How does a small protein grip a surface where greasy side chains sit among charges? This site on a helix-hairpin-helix domain-containing protein from Cyanophyceae mixes leucines and valines with arginines, acidic residues and loop backbone. A partner has to cover nonpolar surface while leaving polar groups something to bond with.

The target sequence: MQGFDDLLELVLARLDRPTARQGGLDEDLCRQVTAVLDRLRAHCRIIDLPNVGPVIAGVLRSLGCATPADLIGCDAIDLYQRLCRQRGGRQDPCVLDVFLSIERFLAGEEPRPWWAYSQERRRRFPNL

The starting design, an 88-residue minibinder with three helices: SSSFSSSDEEASALIRELREGIRLLRAIMENEELIEISEEIAKELIEVMRKLLEQVESPENREEIIRMLEELYDILEELKARRRRRRQ

Structure prediction before any mutation:
Amino acid sequence: MQGFDDLLELVLARLDRPTARQGGLDEDLCRQVTAVLDRLRAHCRIIDLPNVGPVIAGVLRSLGCATPADLIGCDAIDLYQRLCRQRGGRQDPCVLDVFLSIERFLAGEEPRPWWAYSQERRRRFPNL
Amino acid sequence: SSSFSSSDEEASALIRELREGIRLLRAIMENEELIEISEEIAKELIEVMRKLLEQVESPENREEIIRMLEELYDILEELKARRRRRRQ
């Protein structure tokens, strides 16, 4: 499919308005959406997330996060605080930087190395 | 009249799941062993989103689907480029 045809399709879609469907969306479409998302989720591993190696993957599993889908919408400071409670004390603040990178990536930002988040972490959470 | 917007609420829920799916696709596409699978999934996502766009009335939901399609087309072109480089 050509890039011009894709662009034209999107321009026309912004101008068009479909007829509303009575009773909601087509059931076969909803099943098709679910099927493709389930297939996608089946291929996702925690280790595939940015900045996640075996140590961090183990940490995330101990917090009950078995797949990347378990982390969508997560709050990085909440994860860090839960880890601190689980481990009985303050943890390395760089772990929070990794959690921030995961939170931001799953929210739609391009992946960045974990150290790119250290300045923001120190600004937002100066008492860590 | 009282049943208006029920398809828009259902669509909003699917749109949220599909947006999360795009984030997961970006995660797995970084794994070079999954480039072909990532491309197949991107194509399937495009197909379901085109169909969804035919059924969604809300301007806000329609715009979000269009933005997601733009991102998926970019993802698909990136995956095709990676496959070409790998074959060379």

All structures and outcomes here come from computation, not measurement. Each round alters the working design, the best one so far. Labels such as L40 refer to the target unless marked as the binder's, and "position" always refers to the binder.

## Round 1: Acidic side chains

What happens with G to D at position 21, E to D at 54 and I to E at 66? The variant ranks lower, and the starting design stays. Isoleucine 66 lay against L10, A13 and R14, while glutamate finds no lasting partner. Aspartate 21 pushes a charge against L37 and L40, which glycine only grazed. Either change could be costly. Position 54 makes no steady contact in either form.

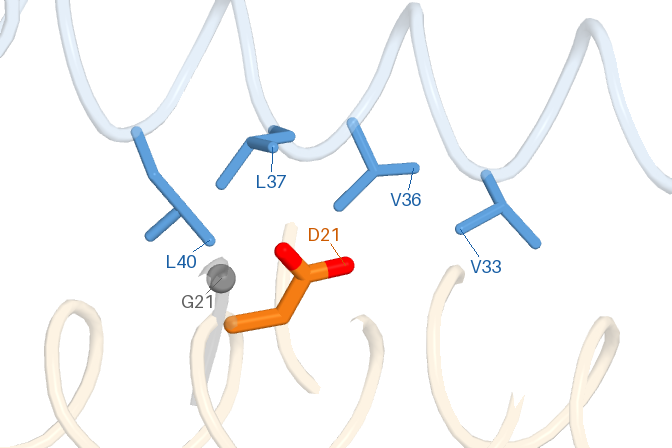
G to D at position 21, with the old residue gray, the new one orange and target V33, V36, L37 and L40 blue. In every panel, a dashed line is a polar contact in that particular model; the description keeps to bonds found in a majority of the models.

## Round 2: Valine in helix 1

What does A to V at position 27 do? It ranks far higher and becomes the working design. Alanine touched F105, whereas valine settles against D48, L49 and P68. Nearby, binder R23 gains contact with I72, and binder R26 hydrogen bonds to the backbone of F105. Valine's extra methyl groups probably fill this largely nonpolar spot more completely.

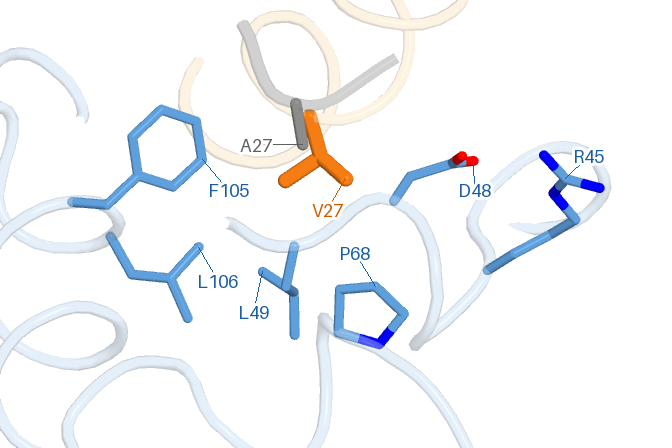
A to V at position 27, near target D48, L49, P68 and F105.

## Round 3: Along the first helix

How about S to R at position 7, R to I at 23 and L to A at 25? Together they rank higher, and all are carried forward. Serine hardly reached the target's loop, but arginine lies along R21, G24 and L25 and hydrogen bonds to the backbone of Q22 and G23, despite the like charge of R21. Isoleucine 23 keeps I72 and trades a backbone hydrogen bond at L106 for packing. Alanine 25 mostly lets go of L40. The credit cannot be divided among them.

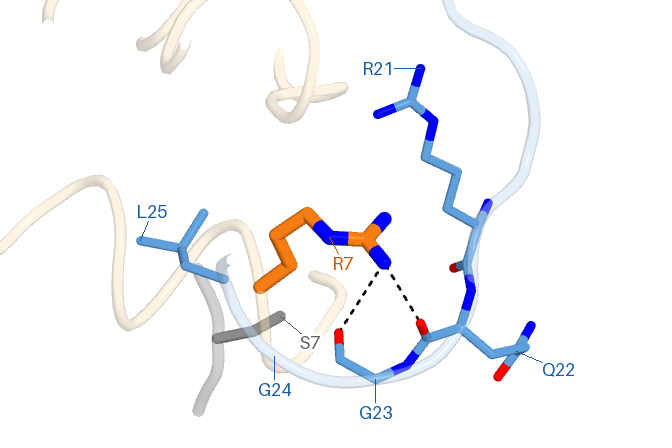
S to R at position 7, beside target R21 through L25.

## Round 4: Moving aromatic rings

Where do E to F at position 44, R to Y at 62 and Y to E at 73 lead? The design ranks far lower and is dropped. Phenylalanine 44 adds packing but gives up the salt bridge to R39. Position 62 loses A13, D16 and P18, and position 73 loses D6 and L10. The whole binder also shifts, making blame hard to place.

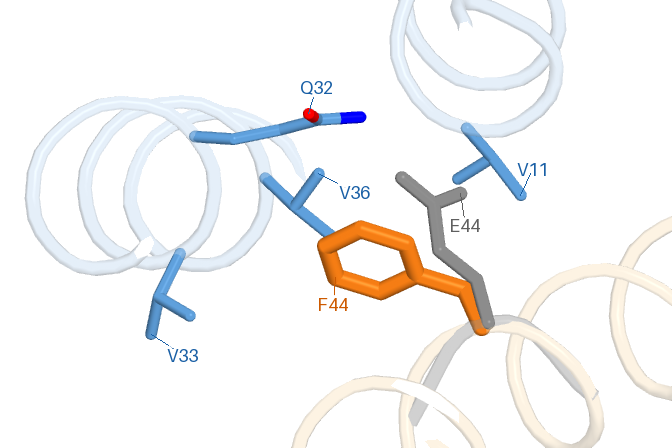
E to F at position 44 near target V11, Q32 and V36, with the old binder overlaid on the new pose.

## Round 5: Three leucines

What comes of L to F at position 18, L to K at 52 and L to M at 53? This set ranks far lower, so the leucines stay. Phenylalanine 18 keeps V33 but loses L37, and methionine 53 reaches V11 and L15 as the binder moves. Lysine 52 still meets L25 and L29, but brings a charge to those greasy neighbors, a plausible penalty.

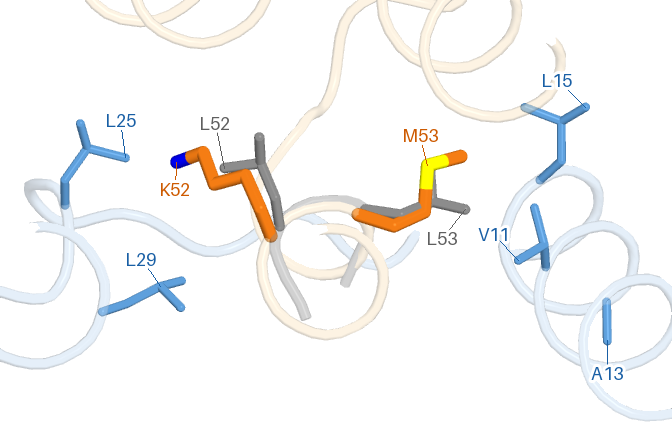
L to K at position 52 and L to M at 53, with target V11, L15, L25 and L29.

## Round 6: Nonpolar sizes

How do L to F at position 24, I to V at 28 and E to L at 57 fare? They rank lower and are set aside. Leucine 24 nestled among L40, C44, P68, A69 and I72; phenylalanine picks up R41 but loses P68. The shorter valine 28 no longer reaches L40, and leucine 57 touches P18 while forfeiting a hydrogen bond to the R21 backbone. A poorer fit around L40 and P68 may contribute.

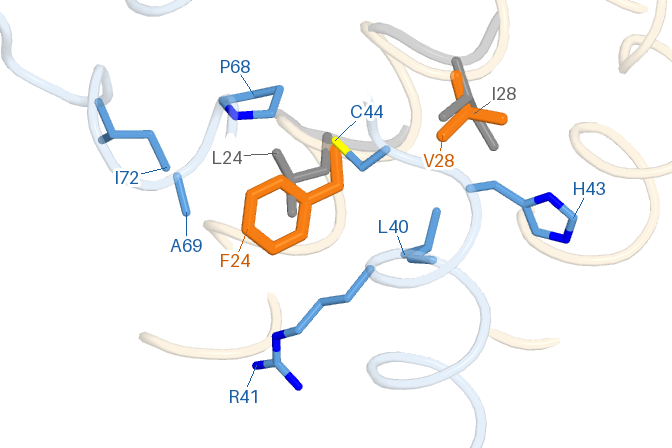
L to F at position 24 and I to V at 28, with target L40, H43, C44 and P68.

## Round 7: Facing the target's loop

What about E to R at position 10, Q to A at 55 and E to N at 57? The ranking is essentially unchanged, and the working design stands. Hydrogen bonds to the backbone of L25, D26 and R21 disappear, while arginine 10 forms a salt bridge with the target's E27. Gains and losses may roughly cancel.

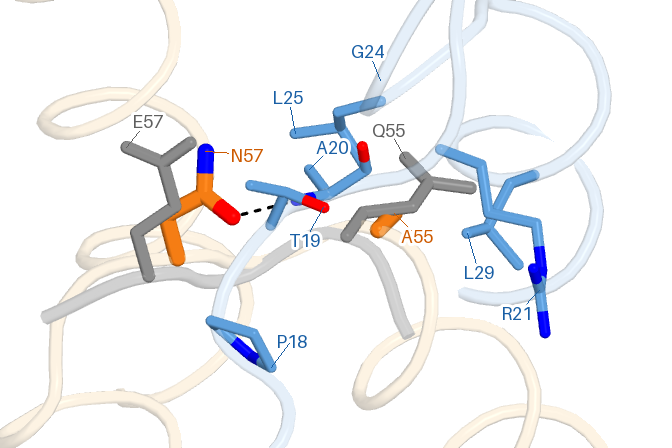
E to N at position 57 and Q to A at 55, near target P18, A20, R21 and G24.

## Round 8: Loops and helix 3

What follows from L to I at position 34, E to F at 57 and Y to P at 73? The result ranks far lower and is discarded. Isoleucine 34 meets H43, phenylalanine 57 leaves A20 and R21 for R14 and L15, and proline 73 touches F4 instead of D6 and L10. Proline lacks the backbone NH that helices rely on, so it may disturb helix 3, though its effect is not isolated.

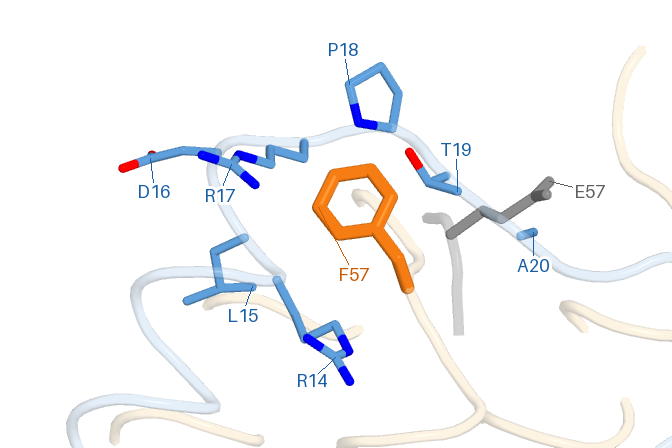
E to F at position 57, beside target R14 through A20.

## Round 9: Near the N terminus

Does S to P at position 3 matter? The variant ranks about level and is not adopted. Neither residue holds on to the target, and a terminal loop probably accommodates proline easily.

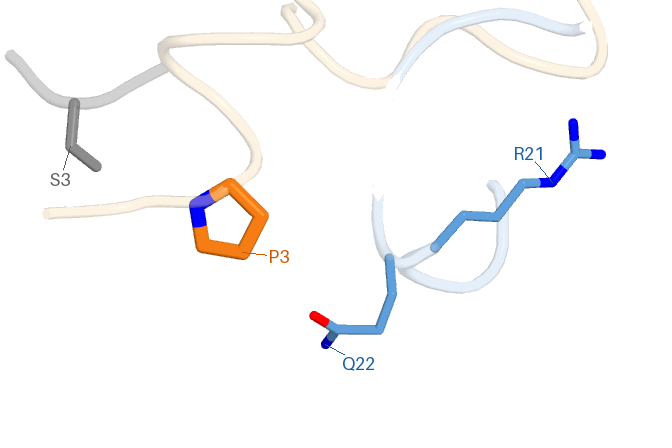
S to P at position 3 near target R21 and Q22, with the old binder overlaid on the new pose.

## Round 10: Alanine, aspartate and glutamine

What is the effect of V to A at position 27, E to D at 47 and E to Q at 57? The combination ranks lower, and none is kept. Alanine gives up D48, L49 and P68 and returns to F105. Position 47 had little contact to lose, and glutamine 57 bonds to the backbone of T19 instead of R21. Given round 2, losing valine is the likeliest cause.

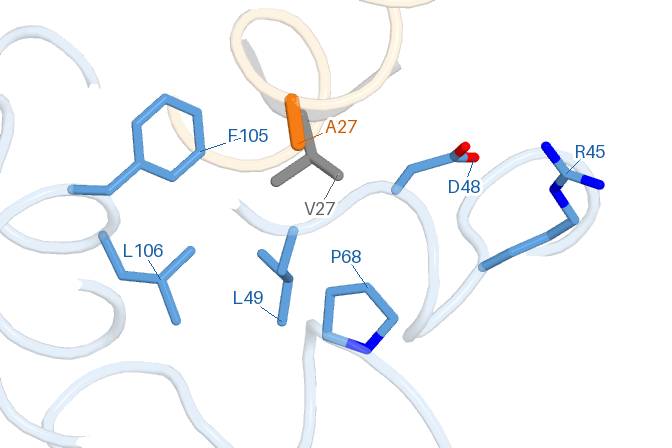
V to A at position 27, near target D48, L49, P68 and F105.

## Round 11: A substitution in each helix

Where do I to L at position 28, E to Q at 44 and Y to E at 73 land? They rank about the same, leaving the working design in place. Leucine 28 retains L40 and H43 but not C44. Glutamine 44 keeps V36 and holds R39 through a hydrogen bond. Glutamate 73 again loses D6 and L10, which suggests that this substitution alone does not explain round 4.

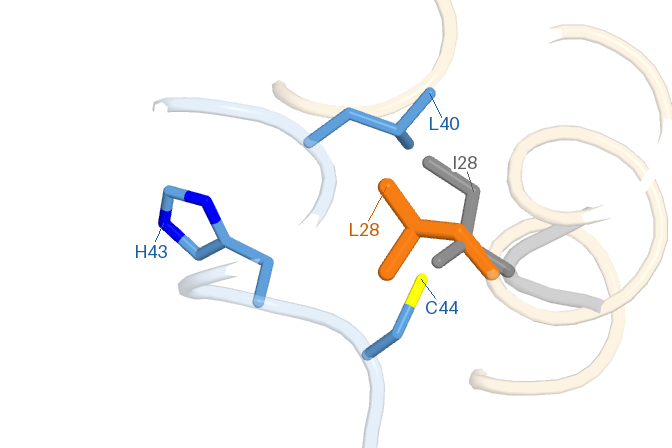
I to L at position 28, with target L40, H43 and C44.

## Round 12: Glutamate in helix 1

How does V to E at position 27 compare? It ranks far lower, so valine remains. The packing against D48, L49 and P68 vanishes with nothing in its place, and binder E20 and I23 lose I72 too. A carboxylate is probably unwelcome beside nonpolar side chains and the negative D48.

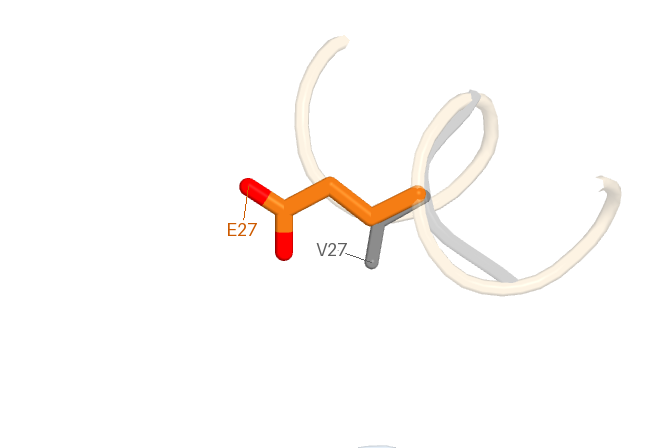
V to E at position 27, with the old binder overlaid on the new pose and no target residue near enough to draw.

## Round 13: A leucine isomer

What if the only substitution is L to I at position 18? The ranking barely moves, and leucine is retained. Isoleucine keeps V33 and loses L37, so that contact seems dispensable. Its loss is therefore unlikely to explain round 5.

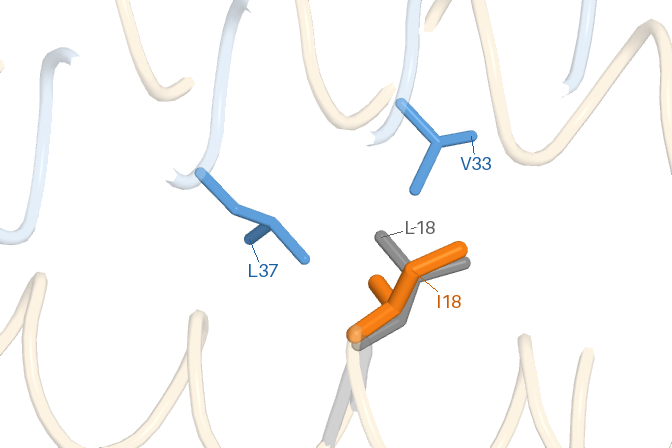
L to I at position 18, with target V33 and L37.

## Round 14: Uncharged replacements

What do V to N at position 27, E to M at 44 and E to S at 54 bring? The design ranks far lower and is left behind. Asparagine 27 touches P68 and bonds to the D48 backbone, but loses L49. Methionine 44 keeps V36 without the R39 salt bridge, and position 54 loses its backbone hydrogen bond to R21. Polarity at 27 and the lost bridge could both matter.

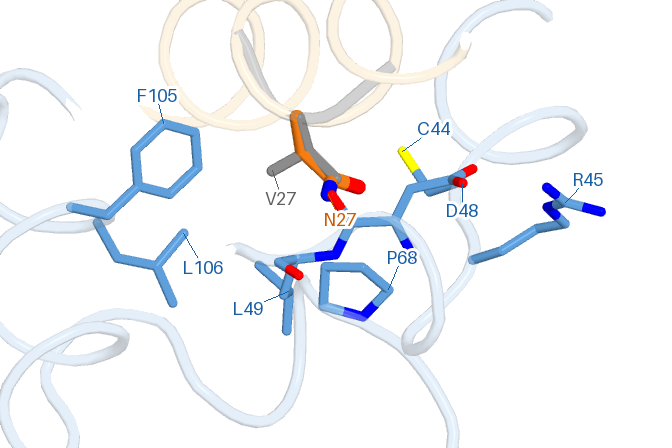
V to N at position 27, near target D48, L49 and P68.

## Round 15: A charge reversal

What does R to E at position 62 change? The two designs rank about equally, and arginine stays. Arginine engaged A13, D16 and P18, while glutamate pairs with R14, which in turn loses its bridge to binder E63. With both charges available on the target, this position apparently finds a partner either way.

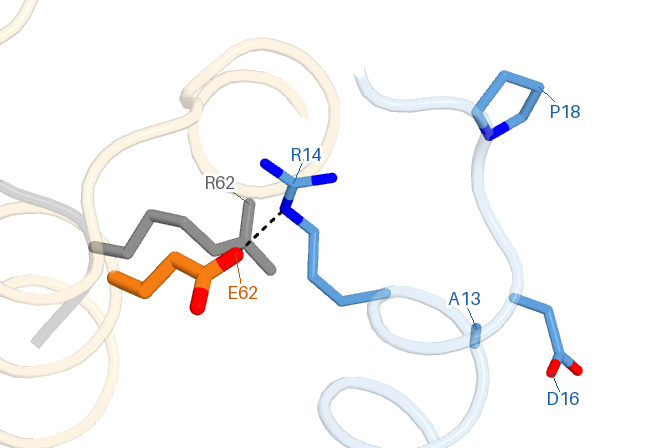
R to E at position 62, with target A13, R14, D16 and P18.

## Round 16: Neighbors on helix 1

How do E to D at position 17, L to T at 24 and A to L at 25 turn out? They rank lower and are not taken up. Threonine 24 keeps L40 and C44 but falls short of P68, A69 and I72. Leucine 25 regains L40, and position 17 remains marginal. The smaller, more polar residue at 24 is the leading suspect.

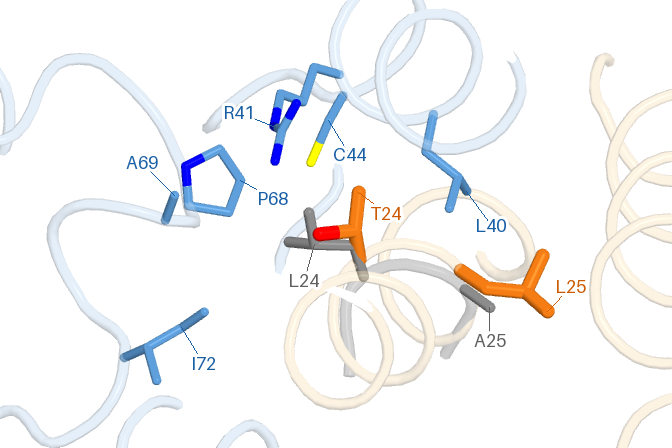
L to T at position 24 and A to L at 25, with target L40, C44, P68, A69 and I72.

## Round 17: Branching and bulk

What results from L to I at position 24, V to Y at 56 and Y to R at 73? This variant ranks lower, so the working design holds. Isoleucine 24 preserves leucine's contacts except P68. Tyrosine 56 finds no steady partner, and arginine 73 meets L8 instead of D6 and L10. Shape at 24 may matter, but the contacts do not single out a cause.

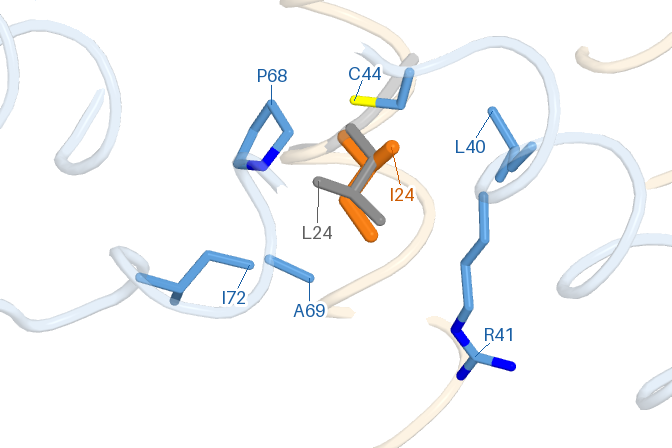
L to I at position 24, among target L40, C44, P68, A69 and I72.

## What this target wants

The best design overall comes from round 3 and ranks far higher than the start. It carries S to R at position 7, R to I at 23, L to A at 25 and A to V at 27, and its interface is predicted with confidence.

Its sequence: SSSFSSRDEEASALIRELREGIILARVIMENEELIEISEEIAKELIEVMRKLLEQVESPENREEIIRMLEELYDILEELKARRRRRRQ

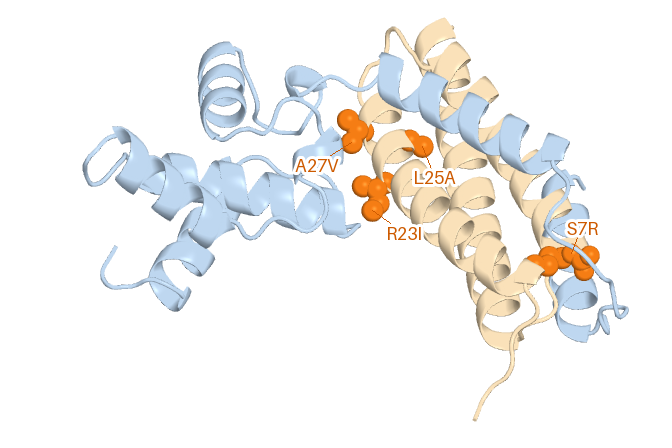
The final complex, with the target pale blue, the binder pale orange and side chains that differ from the start as orange spheres.

The predictions favor a closely fitted nonpolar face on helix 1. The clearest case is valine at position 27, against D48, L49 and P68, which far outranks alanine and glutamate in single substitutions. Leucine appears preferred at 24: phenylalanine, threonine and isoleucine all lose P68 and rank lower, though always alongside other changes. Leucine or isoleucine serves at 18 and 28. Arginine 7, isoleucine 23 and alanine 25 are favored as a group.

On the other helices, the evidence comes largely from combined substitutions. It points to nonpolar residues at 52, against L25 and L29, and at 66, against L10 and A13, plus a side chain at 44 that can bond with R39. Positions 3 and 62 tolerate the single substitutions tried.

For predicted binding, the main thing to avoid is an acidic, and probably any polar, residue at 27. More tentatively, the predictions disfavor charges facing the target's leucines at positions 21, 52 and 66, and proline within helix 3.